# Nanobody substitutions against a RidA family protein

The target is a RidA family protein from an unclassified Treponema.

Target sequence: MERVEYPDVPLLHRNPAFSQVAVVPAPATWVLVGGQNAVSEKGEIVGKDDLASQALQVRLNVERALGAAGCSWKDVVRVQVYLKTGQDPRAAFGQFAPALAQRDAPPLVGVYQVAALAHPDFLLEVSCEAVRP

Starting nanobody, numbered sequentially along the chain: EVQLVESGGGQVETGGSLRLSCQASGSLDDLLDVAWFRQRPGKEREFVATIATKNGETTYGSSVKGRFTISRDNAKSTVYLQMNSLKPEDTAVYYCYAYSDDGESWGQGTQVTVSS

Here is the predicted structure of the unmutated complex.
Amino acid sequence: MERVEYPDVPLLHRNPAFSQVAVVPAPATWVLVGGQNAVSEKGEIVGKDDLASQALQVRLNVERALGAAGCSWKDVVRVQVYLKTGQDPRAAFGQFAPALAQRDAPPLVGVYQVAALAHPDFLLEVSCEAVRP
Amino acid sequence: EVQLVESGGGQVETGGSLRLSCQASGSLDDLLDVAWFRQRPGKEREFVATIATKNGETTYGSSVKGRFTISRDNAKSTVYLQMNSLKPEDTAVYYCYAYSDDGESWGQGTQVTVSS
């Protein structure tokens, strides 16, 4: 299987925290991780009113989902971060930055402010797509 | 698989201090980060602090920010949690957590008891 490529795009700005383009050669096995919220394995919402605690639980949930599909953070192509309006994007992203730093090229990253998430106590939701090696 | 061994737990009075240690079986540079979680009696496990293994960036849960400090010693493959100004609500089993390409690893936990 050919590797995912993250080409340099000279007409777009550069930022070490994310890539602008990912090229996935065929054939490829895609792994889609649904939106994860700060919900424990017992189904309880954790880290109420605490973005850093919620972000780490969400990261754990994404890690477990990836692992179940034979992937890890190194295989992630794109990450979408949805923040409830008023939450600090840098504080949320800081919990994910270490997971993304062990790569030759960072994934695509989108960070969005939303009016509401499915439960009023959710401060963020994260989904991602990976390509299984 | 990374093995994690916590130590340094014990009993302390309100306002006291303790330092927890988490020793990893291999280099900390092979991990994404190391974190501390705790499980208070009757509660779910909750995040306490994390430190990125490459750049040393730290993050804290809101209930411990300003009182606890996470740090590391790469030469000893050890991560520390300095706990100051302890309160009875800090009573919990404290767990070390690490993530790597092999998945998540948890220590067995060390008990911290803060008496009134």

All structures and outcomes here are computed predictions, not measurements, and real binding may differ.

## L32->I and T59->I

Problem: How does the starting design fare with L32->I in CDR1 and T59->I in CDR2?

Solution: The mutant ranks far better and becomes the working design. Binder position 32 trades target A99 for P98 and keeps Q102, while binder L31 loses its backbone hydrogen bond to that glutamine. Binder I59, more hydrophobic than threonine, adds target G94 to its contact with Q95. Both isoleucines plausibly fit this helical surface more closely, but neither can be credited alone.

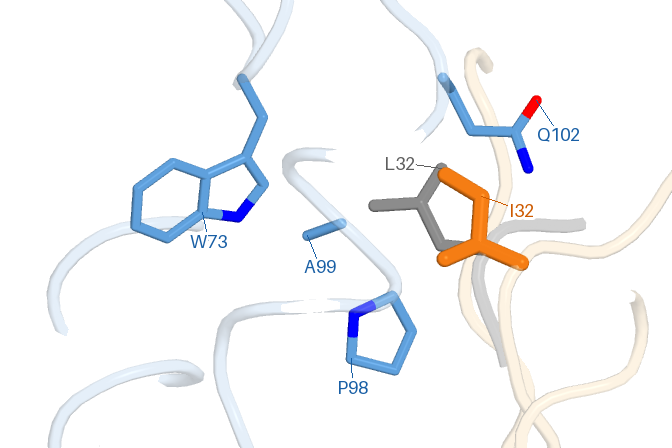
L32->I near target P98, A99 and Q102, with the old side chain gray, the new one orange and target residues blue. Throughout, dashed lines are the polar contacts of just the one model drawn; the discussion ignores those that don't recur across predictions.

## I32->L and Y99->F

Problem: What follows from pairing I32->L with Y99->F in CDR3?

Solution: The pair ranks far worse. In the working design, I32 touches target P98 and Q102, and Y99 rests against target E63 and W73. The mutant has no reliable predicted placement, so its contacts cannot explain the drop.

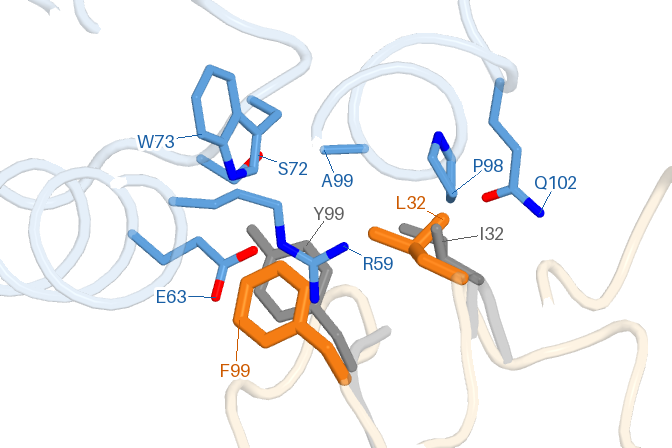
I32->L and Y99->F near target E63, W73, P98 and Q102.

## Y99->F and E104->Q

Problem: How do Y99->F and E104->Q, both in CDR3, compare with the working design?

Solution: They rank far worse, and the binding mode becomes uncertain. Binder Y99 loses its hydroxyl beside target E63 and W73, and neutral glutamine cannot reproduce E104's salt bridge with target R64. Either loss may contribute.

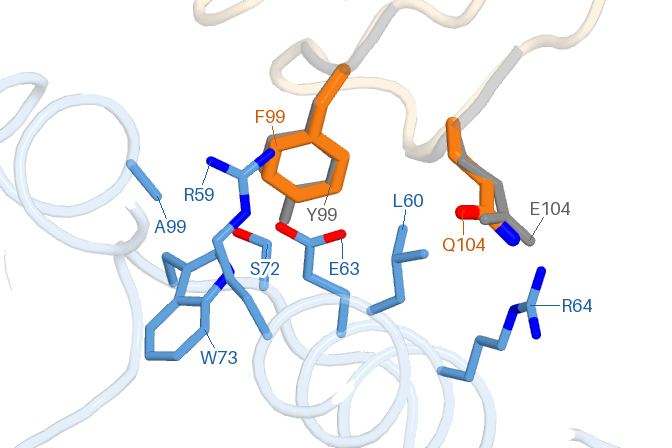
Y99->F and E104->Q laid onto the earlier design's pose, near target E63, R64 and W73.

## Y99->R and D101->E

Problem: What happens when CDR3 takes Y99->R and D101->E?

Solution: This mutant ranks far worse. Arginine removes the aromatic ring beside target E63 and W73, while glutamate lengthens the side chain that pairs with target K74. No dependable complex emerges to show which matters.

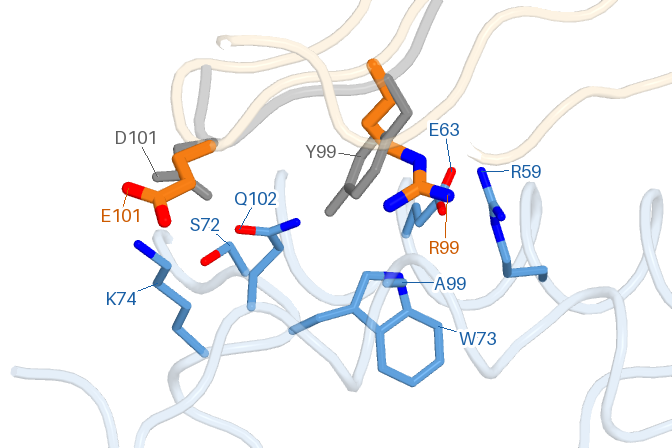
Y99->R and D101->E laid onto the earlier design's pose, near target E63, W73 and K74.

## Y99->F

Problem: What does Y99->F do by itself?

Solution: It ranks worse. Phenylalanine still lies against target E63 and W73, though binder D33 loses contact with target P98. Tyrosine's hydroxyl may suit this partly polar patch, but no specific hydrogen bond accounts for the preference.

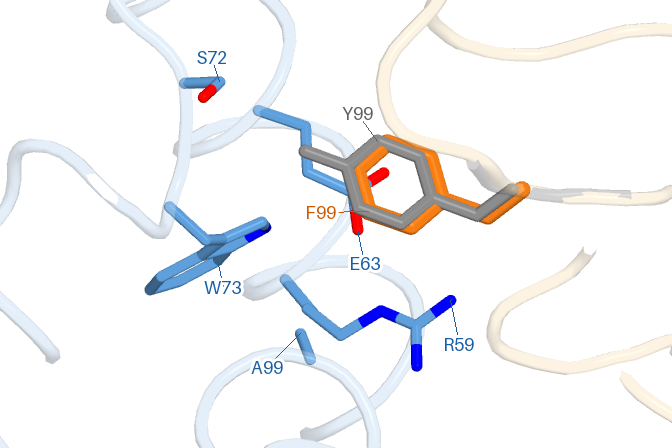
Y99->F near target E63 and W73.

## T50->R

Problem: How does the working design respond to T50->R in CDR2?

Solution: It ranks far better, and R50 is carried forward. Threonine only grazes target Q95, whereas arginine hydrogen-bonds to both Q95 and the backbone of target G94. Its reach and hydrogen-bond donors probably explain the gain, which comes despite binder D33 losing contact with target P98.

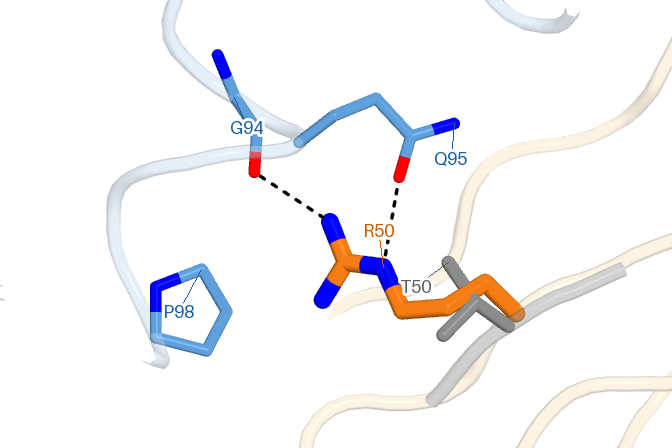
T50->R near target G94, Q95 and P98.

## I59->L

Problem: What is the effect of I59->L in CDR2?

Solution: The mutant ranks far worse. Both isomers lie against target G94 and Q95, so the contacts leave this unexplained. Isoleucine branches closer to the backbone, and that shape may fit the helix or support the binder's own strand more effectively.

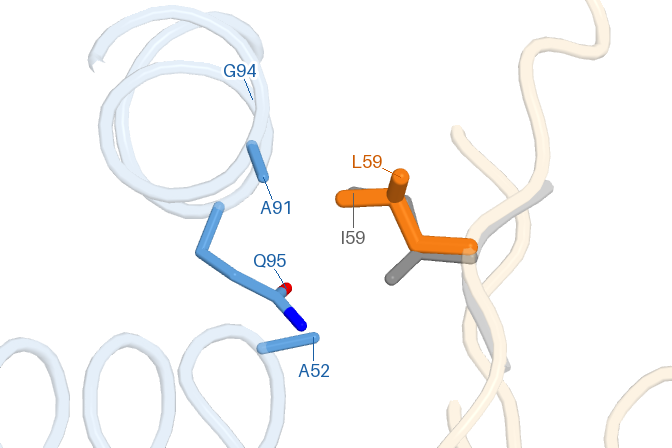
I59->L near target G94 and Q95.

## I32->L and Y99->F with R50

Problem: How do I32->L and Y99->F fare now that the binder carries R50?

Solution: Again they rank far worse, though this time the complex can be interpreted. Binder L32 keeps target P98 and Q102, F99 adds target R59 and A99 to E63 and W73, and D33 regains target P98. However, binder D101 loses its salt bridge with target K74, and binder E104 no longer packs against target R64. Extra contacts evidently need not make a better interface.

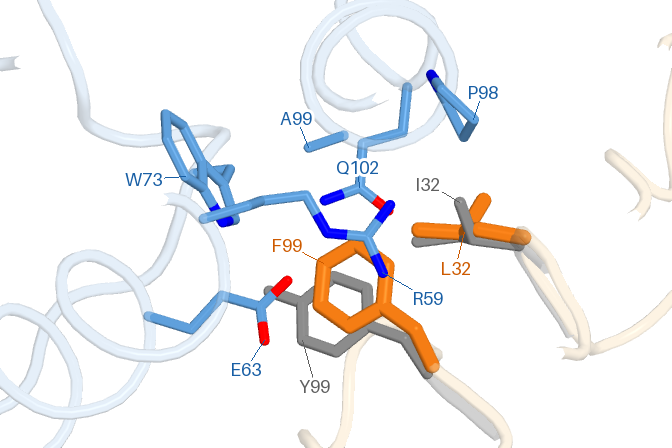
I32->L and Y99->F near target R59, E63, W73, P98 and Q102.

## R50->M

Problem: Where does R50->M in CDR2 leave the design?

Solution: It ranks far worse. Methionine is long enough to touch target Q95, but it makes neither of arginine's hydrogen bonds to G94 and Q95. Reach alone appears insufficient here.

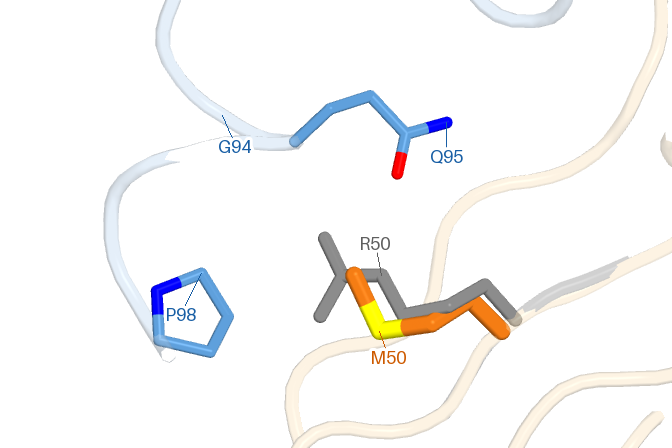
R50->M near target G94, Q95 and P98.

## Y99->F and D101->G

Problem: What results from combining Y99->F with D101->G in CDR3?

Solution: The mutant ranks about the same, and the working design stands. Binder F99 keeps target E63 and W73. Binder G101 gives up the salt bridge with target K74 and merely brushes target S72. Since Y99->F alone ranks worse, glycine may be compensating, although that comparison predates R50.

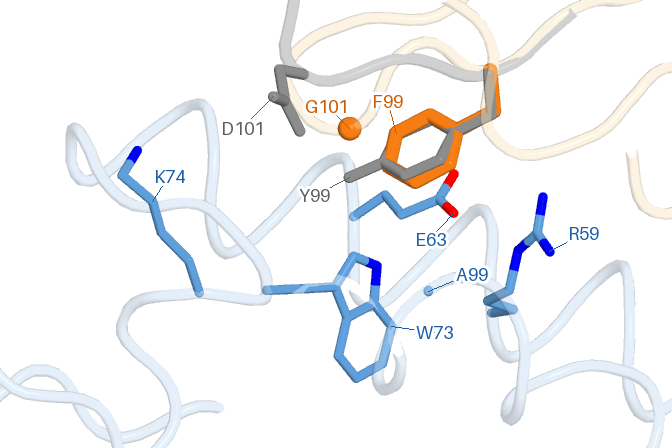
Y99->F and D101->G near target E63, W73 and K74.

## R50->Y

Problem: How does CDR2 respond to R50->Y?

Solution: The substitution ranks far worse, leaving no trustworthy docking position. Tyrosine can donate a hydrogen bond, but its rigid ring probably cannot reproduce flexible arginine's reach to both target G94 and Q95.

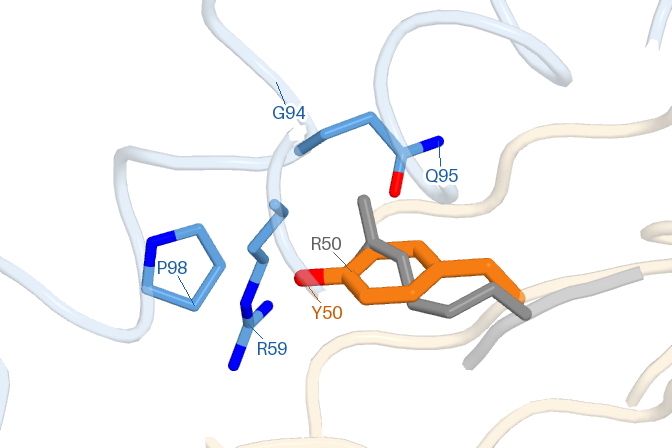
R50->Y near target G94, Q95 and P98.

## R50->Y and K54->Q

Problem: What happens when K54->Q accompanies R50->Y in CDR2?

Solution: This pair also ranks far worse, with an unresolved binding mode. Binder K54 has only a marginal contact with target Q102 to lose. Removing R50's hydrogen bonds to target G94 and Q95 is the likelier cause, since R50->Y alone does similar damage.

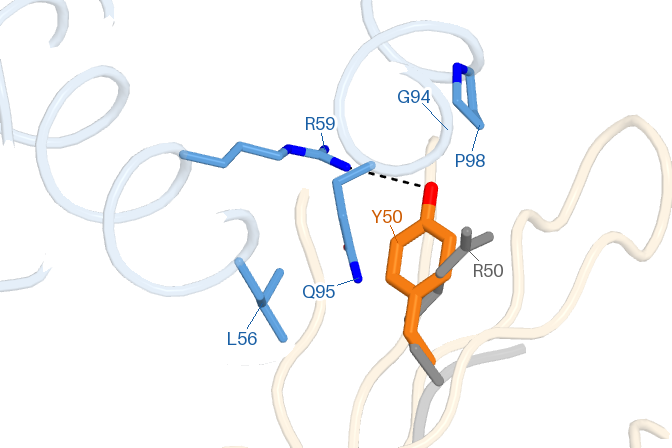
R50->Y near target G94, Q95 and P98.

## Y99->E

Problem: How does Y99->E in CDR3 affect the design?

Solution: It ranks far worse. Glutamate gains a salt bridge with target R59, but loses W73 and presses a negative charge against target E63. Repulsion and the missing ring probably outweigh the new ion pair. Elsewhere, binder I32 gains target A99, and binder E44 loses target K42.

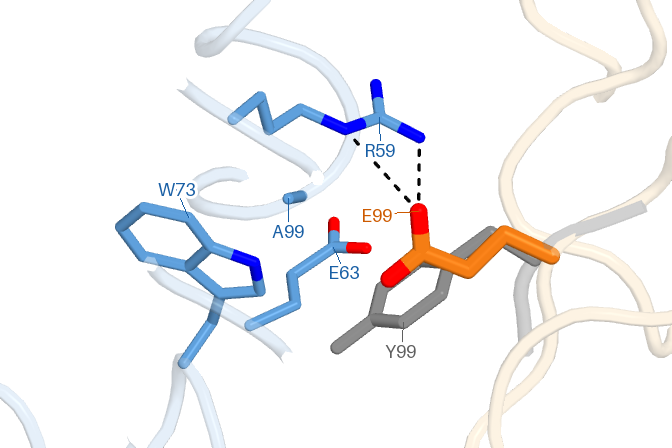
Y99->E near target R59, E63 and W73.

## D29->Q and D101->G

Problem: What do D29->Q in CDR1 and D101->G in CDR3 do together?

Solution: The mutant ranks better and becomes the working design. Binder position 29 has no persistent target contact before or after, and G101 exchanges the salt bridge with target K74 for a light touch on target S72. The contacts do not explain the gain. Reduced negative charge or a more flexible CDR3 might, but neither substitution is tested alone.

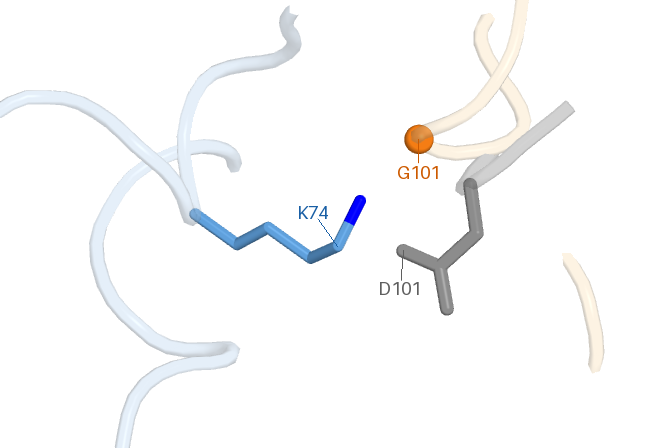
D101->G near target K74.

## R50->L and A52->L

Problem: How does CDR2 fare with R50->L and A52->L?

Solution: The combination ranks far worse. Binder L50 touches target L56 in place of arginine's hydrogen bonds to target G94 and Q95 and its packing against P98. Binder L52 meets target P98 just as alanine does. Binder I59 loses target G94, while binder D102 gains a salt bridge with target K74. The missing hydrogen bonds are a likely cause, though the bulkier L52 may contribute.

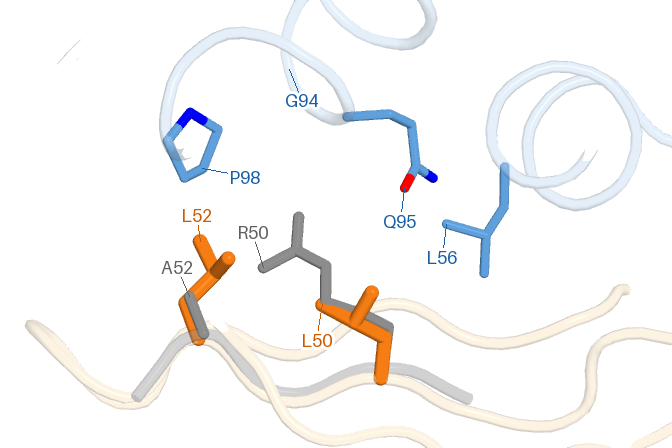
R50->L and A52->L near target L56, G94, Q95 and P98.

## The final design

The best design carries D29->Q, L32->I, T50->R, T59->I and D101->G. It ranks far better than the start, and its interface is predicted with confidence.

Final sequence: EVQLVESGGGQVETGGSLRLSCQASGSLQDLIDVAWFRQRPGKEREFVARIATKNGETIYGSSVKGRFTISRDNAKSTVYLQMNSLKPEDTAVYYCYAYSGDGESWGQGTQVTVSS

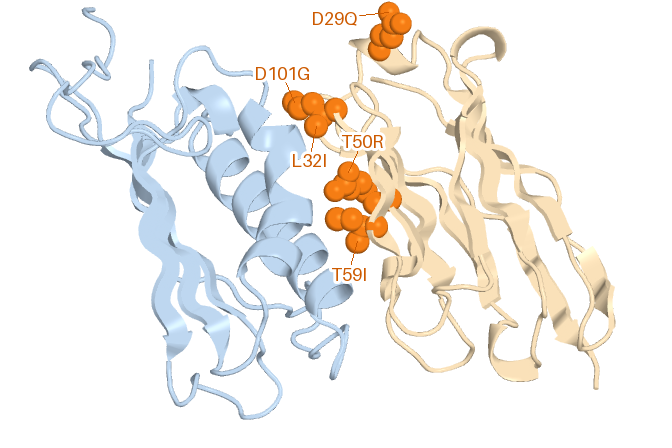
The whole final complex, with the target pale blue, the binder pale orange and side chains that differ from the start as orange spheres.

## What this target wants

At the target's helical G94, Q95 and P98 patch, the predictions favor a long hydrogen-bond donor, binder R50, flanked by β-branched hydrophobic side chains at 32 and 59. Binder A52 also rests on target P98.

Along the helix bearing target R59, E63 and R64, they favor an aromatic ring at binder 99, preferably tyrosine, against target E63 and W73. Binder D33 and E104 supply complementary charges for target R59 and R64, and binder Y97 touches target L60 and hydrogen-bonds to E63. The salt bridge from binder 101 to target K74 appears dispensable.

Framework residues, never varied here, complete the interface. Binder F37 and F47 cover target L56, with F47 also meeting target A52 and S53. Binder E44 and S62 hydrogen-bond to the target's loop residues S40 and D50, respectively.

The predictions disfavor hydrophobic or aromatic replacements for binder R50, leucine at 59, leucine at 32 paired with F99, and a negative charge at 99 beside target E63.